# Minibinder swaps against an Actinomycetota polyketide cyclase/dehydrase

Target, a polyketide cyclase/dehydrase from Actinomycetota: MPESFEITRLIHADPAAIFALLTSPNGHVVIDSSGMLQSAEGSSVSAVGDEFVVHMDRESLNDLPMGKYEVRVIITGFEQDRWIEWTIIGTVKPPLDHRYGYRLEPADDGTLVTTYYDWSRVTNEDVKGRFPIIPEAGLRATLGILARTVEQH

Starting binder: GRKTLMELLYRLTKEEIIEVINEVVEDPEKGRKYAELAIMWKEAKERGDEKAADTAMFYFIELAGEYYEEIYELTKKVLRRKR

A model of the two together, with the target as the first chain:
Amino acid sequence: MPESFEITRLIHADPAAIFALLTSPNGHVVIDSSGMLQSAEGSSVSAVGDEFVVHMDRESLNDLPMGKYEVRVIITGFEQDRWIEWTIIGTVKPPLDHRYGYRLEPADDGTLVTTYYDWSRVTNEDVKGRFPIIPEAGLRATLGILARTVEQH
Amino acid sequence: GRKTLMELLYRLTKEEIIEVINEVVEDPEKGRKYAELAIMWKEAKERGDEKAADTAMFYFIELAGEYYEEIYELTKKVLRRKR
Repeated sequence: MPESFEITRLIHADPAAIFALLTSPNGHVVIDSSGMLQSAEGSSVSAVGDEFVVHMDRESLNDLPMGKYEVRVIITGFEQDRWIEWTIIGTVKPPLDHRYGYRLEPADDGTLVTTYYDWSRVTNEDVKGRFPIIPEAGLRATLGILARTVEQH
Repeated sequence: GRKTLMELLYRLTKEEIIEVINEVVEDPEKGRKYAELAIMWKEAKERGDEKAADTAMFYFIELAGEYYEEIYELTKKVLRRKR
């Protein structure tokens, strides 16, 4: 069974413009397709190990009694204007170690952007069956919002 | 290997789950939230709604995971007393 998936799209913007949004904590809130990301704290990231906090609100999804909570994002991969990868750190130890990322390849008329979700490193037996946490359609929606955001600037 | 926390919690009644979680989790608001997630998980398991059960379980672990070992050990103690 596959334990990752990825979506690729040509976005009509320079790699630097796209990457600036992806390194901005608030940029992730802007392109979020779930409606759960409300705000973010922290400086733009520039290296593996950099962190930021995202304030979440699940109440509007009307499915779980989680309300407001926070997640920590830790950068696990970074190459300026080309690659960013991160994981979400919850409270369980060891961390679940599922990963999200973007790879950017310059093209003649923009940037070929690949976004991916990889849960192949998850070993926690309580929760492994729940993965993937997000559907492929969710990543596709977020990528679409990213494209419109940067192409309108 | 050893049984998972959720396998052990399934053996408790809903009332026992609430008691275990509230004994371990010191913040009353967090205790109520985590207990509610665990109850939603157990009710979903009982009715055979595996998607709802898996989702509640994931968020229970994501939010309450820092208490995983404490809940695990106390659950084991409660189960031993029932035998």

All structures and binding outcomes here were computed, not measured.

## 1. Binder Thr55

The first mutant had serine in place of Thr55, which touched target Leu64 and hydrogen-bonded to target Arg130. The swap was predicted to neither help nor hurt binding, so the parent sequence (the best design so far) stayed. Serine kept the hydrogen bond but lost Leu64, suggesting that threonine's methyl contributed little.

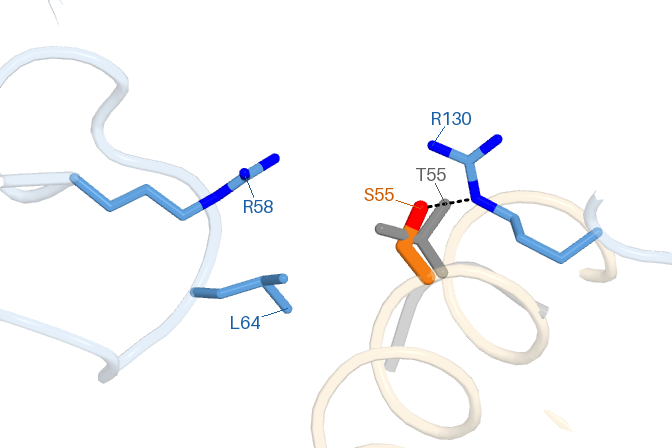
Serine (new, orange) in place of Thr55 (old, gray), with target Arg58, Leu64 and Arg130 in blue. These views use one predicted model apiece and draw its polar contacts as dashes; the text follows the consensus of the predictions, so the two can differ.

## 2. Binder Glu62

Histidine went in place of Glu62, whose backbone hydrogen-bonded to target Thr91. This was predicted to weaken binding and was dropped. No reliable pose emerged, leaving the cause unclear.

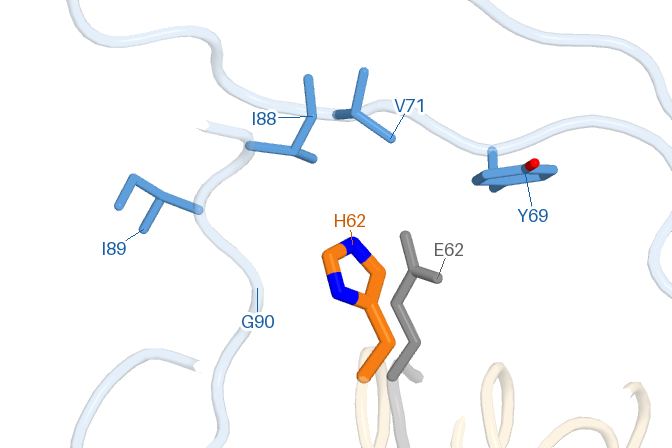
Histidine in place of Glu62, with target Tyr69, Ile88 and Gly90.

## 3. Binder Lys33

This mutant had arginine in place of Lys33, which lay against target Met66 and bonded to the backbone of target Met66 and Lys68. Predicted binding was essentially unchanged, and lysine stayed. Arginine bonded to the backbone of target Pro65 instead, apparently an even trade along that loop.

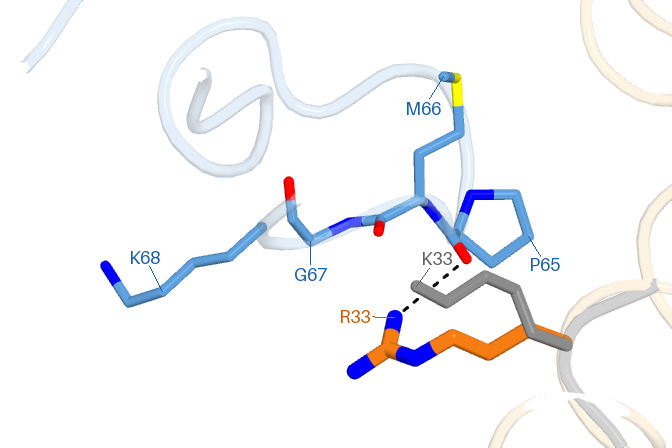
Arginine in place of Lys33, with target Pro65, Met66 and Lys68.

## 4. Binder Met40, Ala56 and Ala64

Lysine went in place of Met40, glutamate in place of Ala56 and tyrosine in place of Ala64. The methionine had covered target Leu64 and Pro65, while the alanines grazed target Leu64 and Thr91, respectively. The mutant was predicted to be strongly affinity-lowering and was discarded. It could not be placed confidently. Charges beside a hydrophobic patch may have been costly, but no swap was tested alone.

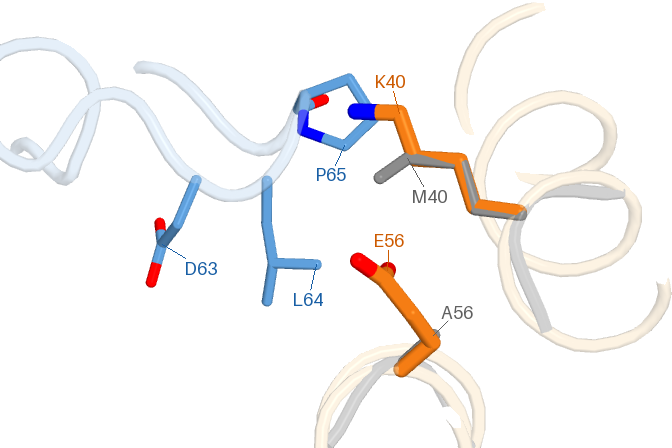
Lysine in place of Met40 and glutamate in place of Ala56, overlaid on the earlier pose with target Asp63, Leu64 and Pro65.

## 5. Binder Met57

Phenylalanine went in place of Met57, which only brushed target Asp126 and Val127. Carrying it, the binder improved in predicted binding and became the parent sequence. The ring packed against Asp126, and binder Met6 reached target Arg130. A rigid, broad side chain probably filled this edge better.

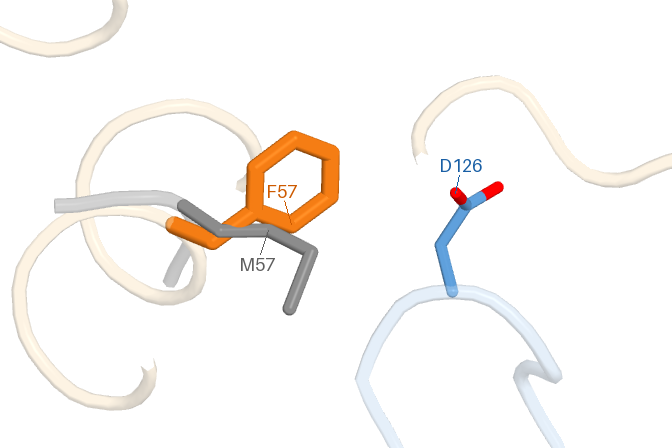
Phenylalanine in place of Met57, with target Asp126.

## 6. Binder Ile61

This mutant had tyrosine in place of Ile61, which sat against target Val92 and Val127. The swap hurt predicted binding and was not kept. Tyrosine retained both valines, touched target Asp126 and hydrogen-bonded to target Asn124, but binder Met6 lost target Arg130. Despite its extra contacts, the ring may have been too bulky.

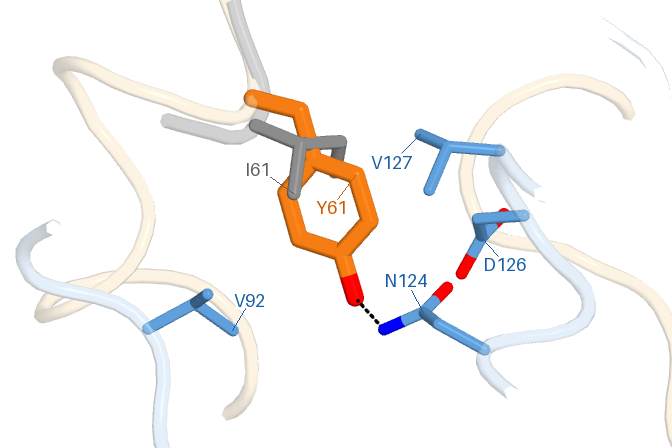
Tyrosine in place of Ile61, with target Val92, Asn124, Asp126 and Val127.

## 7. Binder Glu62

Leucine went in place of Glu62, which now hydrogen-bonded to target Gly90 as well as Thr91. This was predicted to weaken binding, so glutamate stayed. Leucine only skimmed target Tyr69, Gly90 and Thr91, and binder Asp54 lost a salt bridge to target Arg130. In this background, the missing bonds probably outweighed any gains.

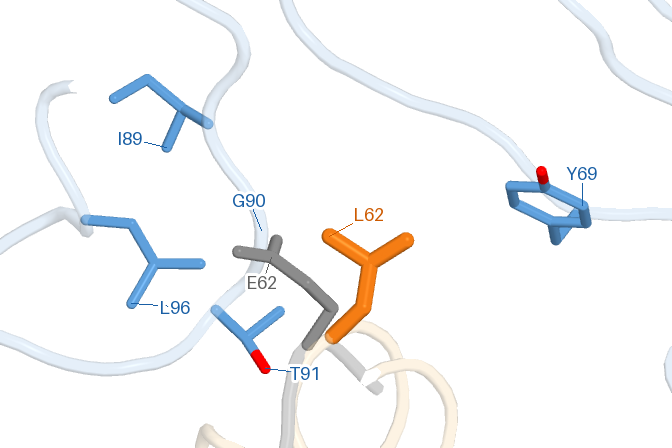
Leucine in place of Glu62, with target Tyr69, Gly90, Thr91 and Leu96.

## 8. Binder Phe58

This mutant had tyrosine in place of Phe58, which nestled among target Leu96, His98, Phe131 and Ile133. Predicted binding improved, making it the parent sequence. Tyrosine preserved that packing and hydrogen-bonded to His98. The hydroxyl likely helped by finding a polar partner within a largely hydrophobic pocket.

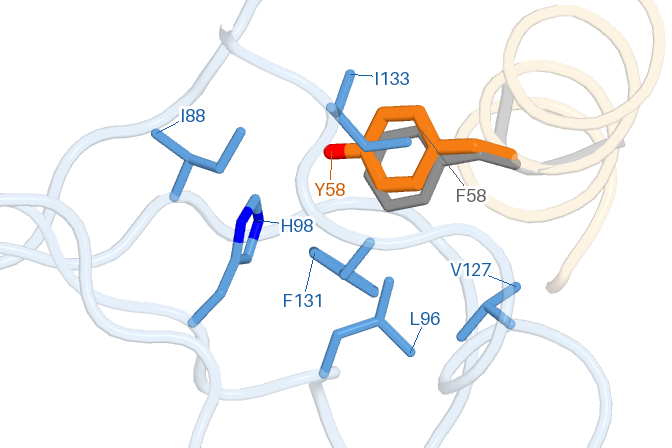
Tyrosine in place of Phe58, with target Leu96, His98, Phe131 and Ile133.

## 9. Binder Lys51, Tyr59 and Ala64

Phenylalanine went in place of both Lys51 and Tyr59, and leucine in place of Ala64. Lys51 had no stable contact, and Ala64 grazed target Thr91. Tyr59 hydrogen-bonded to target Arg58 and touched target Leu64, Met66 and Ile133.

The mutant was predicted to be sharply affinity-lowering and was dropped. Binder Phe51 and Leu64 added no real contact, and Phe59 could not bond to Arg58. Binder Tyr58 lost its bond to target His98, and two backbone bonds to Thr91 vanished. These losses plausibly mattered, though no single swap could be blamed.

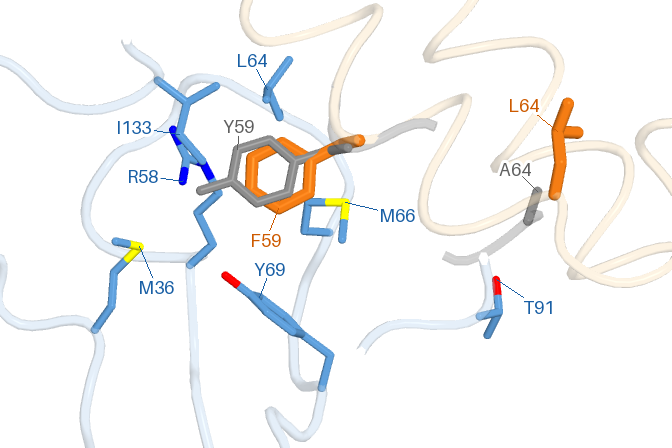
Phenylalanine in place of Tyr59 and leucine in place of Ala64, with target Arg58, Leu64, Met66 and Thr91.

## 10. Binder Leu5

Glutamate went in place of Leu5, whose backbone bonded to target Asp126. Carrying it, the binder was severely impaired in predicted binding, and leucine stayed. Glu5 made no lasting contact, binder Thr4 left target Glu125 and Asp126, and binder Met6 lost its backbone bond to Asp126. Repulsion from this acidic loop was a likely cause.

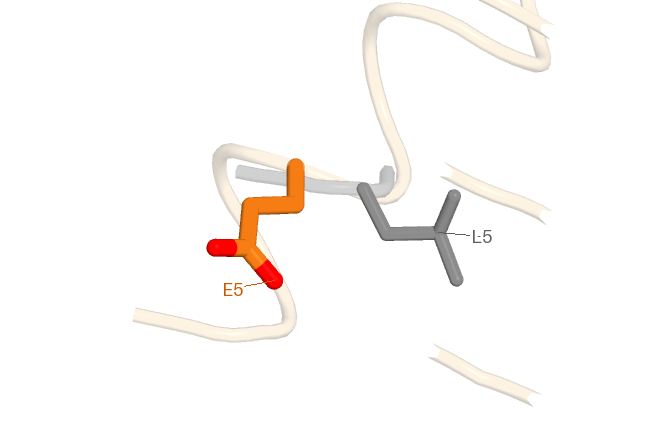
Glutamate in place of Leu5, with the old binder overlaid on the new pose and no target residue near enough to draw.

## 11. Binder Leu5, Tyr59 and Glu66

This mutant combined glutamate in place of Leu5, methionine in place of Tyr59 and aspartate in place of Glu66. The old residues bonded to target Asp126, Arg58 and Thr91, respectively. The combination badly hurt predicted binding and was discarded. No trustworthy pose was found. Glu5 had been damaging alone and could have sufficed here.

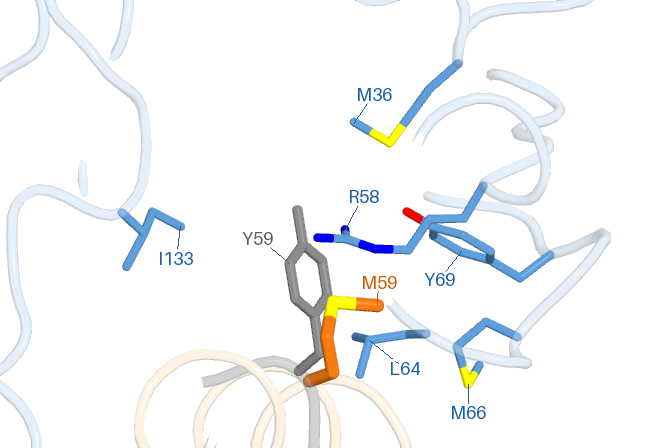
Methionine in place of Tyr59, with target Arg58, Leu64, Met66 and Ile133.

## 12. Binder Glu36 and Ala56

Glutamine went in place of Glu36, which rested on target Pro65, and phenylalanine in place of Ala56, which grazed target Leu64. The pair was predicted to weaken binding and was not kept. Gln36 still touched Pro65 and Phe56 packed on Leu64, but binder Leu37 and Met40 both lost Leu64. The ring may have displaced them.

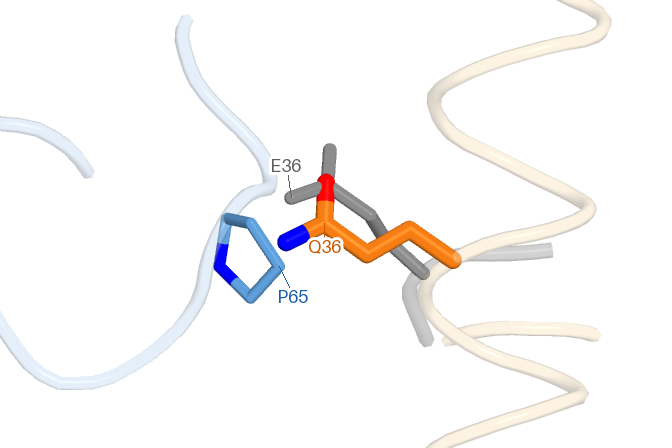
Glutamine in place of Glu36, with target Pro65.

## 13. Binder Glu62

Leucine again went in place of Glu62, which in the Tyr58 background bonded to target Thr91 but not Gly90. Predicted binding improved, and this became the parent sequence. Leucine now packed against Gly90 and kept the backbone-to-backbone bond with Thr91. Only binder position 58 distinguished this mutant from mutant 7, so leucine's fit apparently depended on that neighbor.

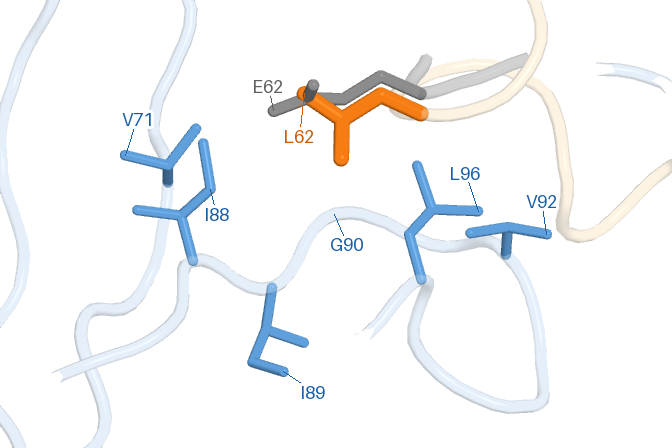
Leucine in place of Glu62, with target Ile88, Gly90, Val92 and Leu96.

## 14. Binder Met6

This mutant had serine in place of Met6, which touched target Arg130 and made a backbone bond to target Asp126. It was predicted to be strongly affinity-lowering, so methionine stayed. Serine added a bond to Asp126 but missed Arg130. Binder Asp54 lost its Arg130 salt bridge, and binder Tyr58 left target His98. Removing methionine apparently unsettled this particular arrangement.

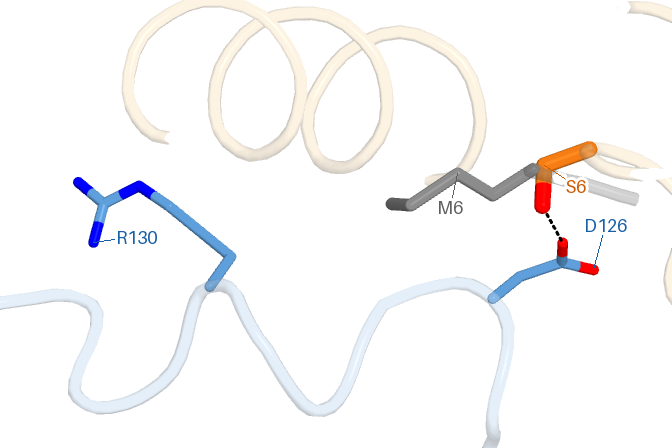
Serine in place of Met6, with target Asp126 and Arg130.

## 15. Binder Glu36 and Asp54

Alanine went in place of Glu36, which touched target Pro65, and asparagine in place of Asp54, the salt-bridge partner of target Arg130. Carrying both, the binder improved in predicted binding and became the parent sequence. Ala36 still met Pro65, Asn54 hydrogen-bonded to Arg130, and binder Tyr59 regained packing on target Arg58. Shedding two negative charges may have suited a target with several acidic loop residues, though neither swap was isolated.

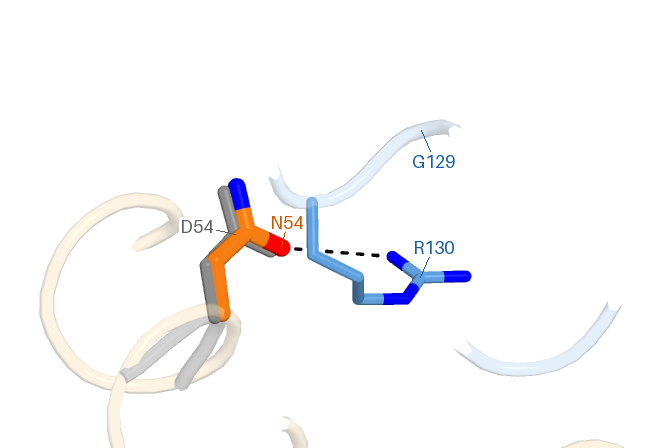
Asparagine in place of Asp54, with target Gly129 and Arg130.

## 16. Binder Met6, Lys51 and Thr55

This mutant had serine in place of Met6, arginine in place of Lys51 and isoleucine in place of Thr55. Met6 contacted target Asp126 and Arg130, Lys51 had no stable partner, and Thr55 skimmed target Arg58, Leu64 and Ile133.

The trio helped predicted binding and was carried forward. Ser6 now hydrogen-bonded to both Asp126 and Arg130, Arg51 bonded to the backbone of Ile133, and Ile55 packed against Ile133. Binder Phe57 also reached Arg130. The changed surroundings, including binder Asn54, may have accommodated serine, but credit could not be divided.

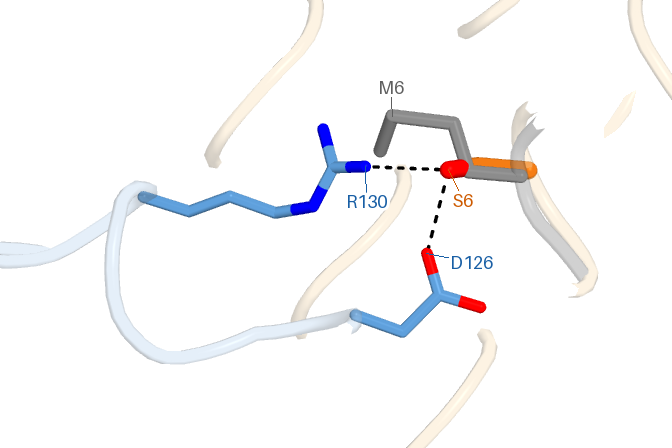
Serine in place of Met6, with target Asp126 and Arg130.

## 17. Binder Leu37 and Glu66

Glutamine went in place of Leu37, which packed on target Leu64 and Met66, and proline in place of Glu66, whose backbone bonded to target Thr91. The pair was predicted to weaken binding greatly and was dropped. The pose shifted, leaving Gln37 and Pro66 only glancing contacts with Leu64 and Thr91. Glutamine is polar and proline lacks a backbone NH, so either could have been responsible.

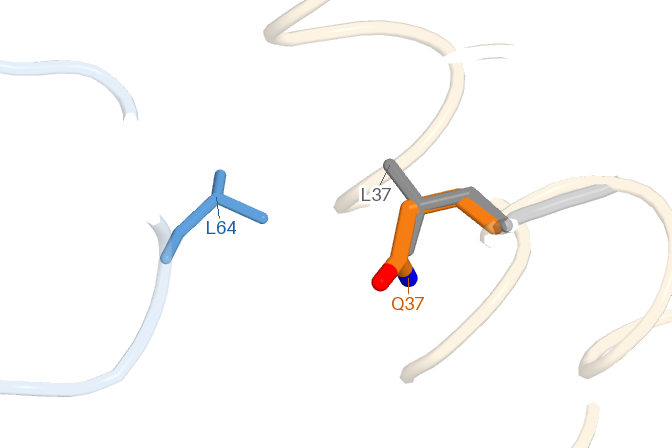
Glutamine in place of Leu37, with target Leu64 and the old binder overlaid on the new pose.

## What the predictions favored

Mutant 16 was the best overall, with a confidently modelled interface and far better predicted binding than the start. Its changes were Ser6, Ala36, Arg51, Asn54, Ile55, Phe57, Tyr58 and Leu62.

Final binder: GRKTLSELLYRLTKEEIIEVINEVVEDPEKGRKYAALAIMWKEAKERGDERAANIAFYYFILLAGEYYEEIYELTKKVLRRKR

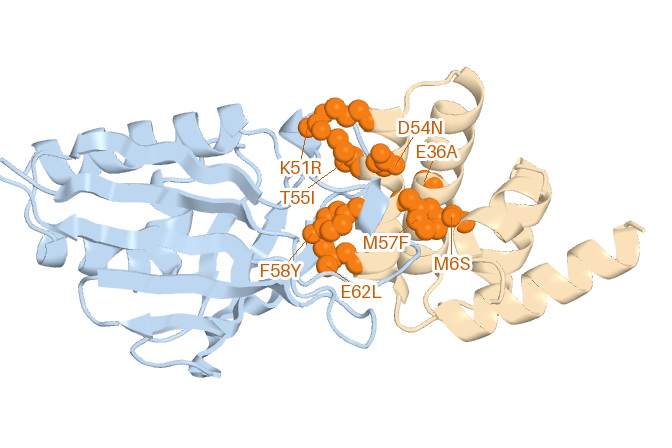
The final complex, with the target pale blue, the binder pale orange and side chains that differ from the start as orange spheres.

The predictions favored a binder whose fourth helix carried most of the interface: Phe57 against target Asp126, Tyr58 bonding to target His98, Tyr59 bonding to target Arg58, and compact, hydrophobic Ile61 on the target's valines. Binder Asn54 met target Arg130 without needing a charge, while binder Arg51 and Ile55 held target Ile133. On the flanks, hydrophobic binder Leu37 and Met40 covered the target's Leu64 loop, and backbone bonds joined binder residues 5 and 6 to target Asp126 and binder residues 62, 63, 65 and 66 to target Thr91. Binder Leu62 and Ser6 were favored only with suitable neighbors.

The predictions disfavored glutamate at binder position 5, tyrosine at 61 and histidine at 62. Less certainly, because these came in combinations, they argued against polar residues at 37 or 40, larger ones at 56 or 64, losing the hydroxyl at 59 and proline at 66.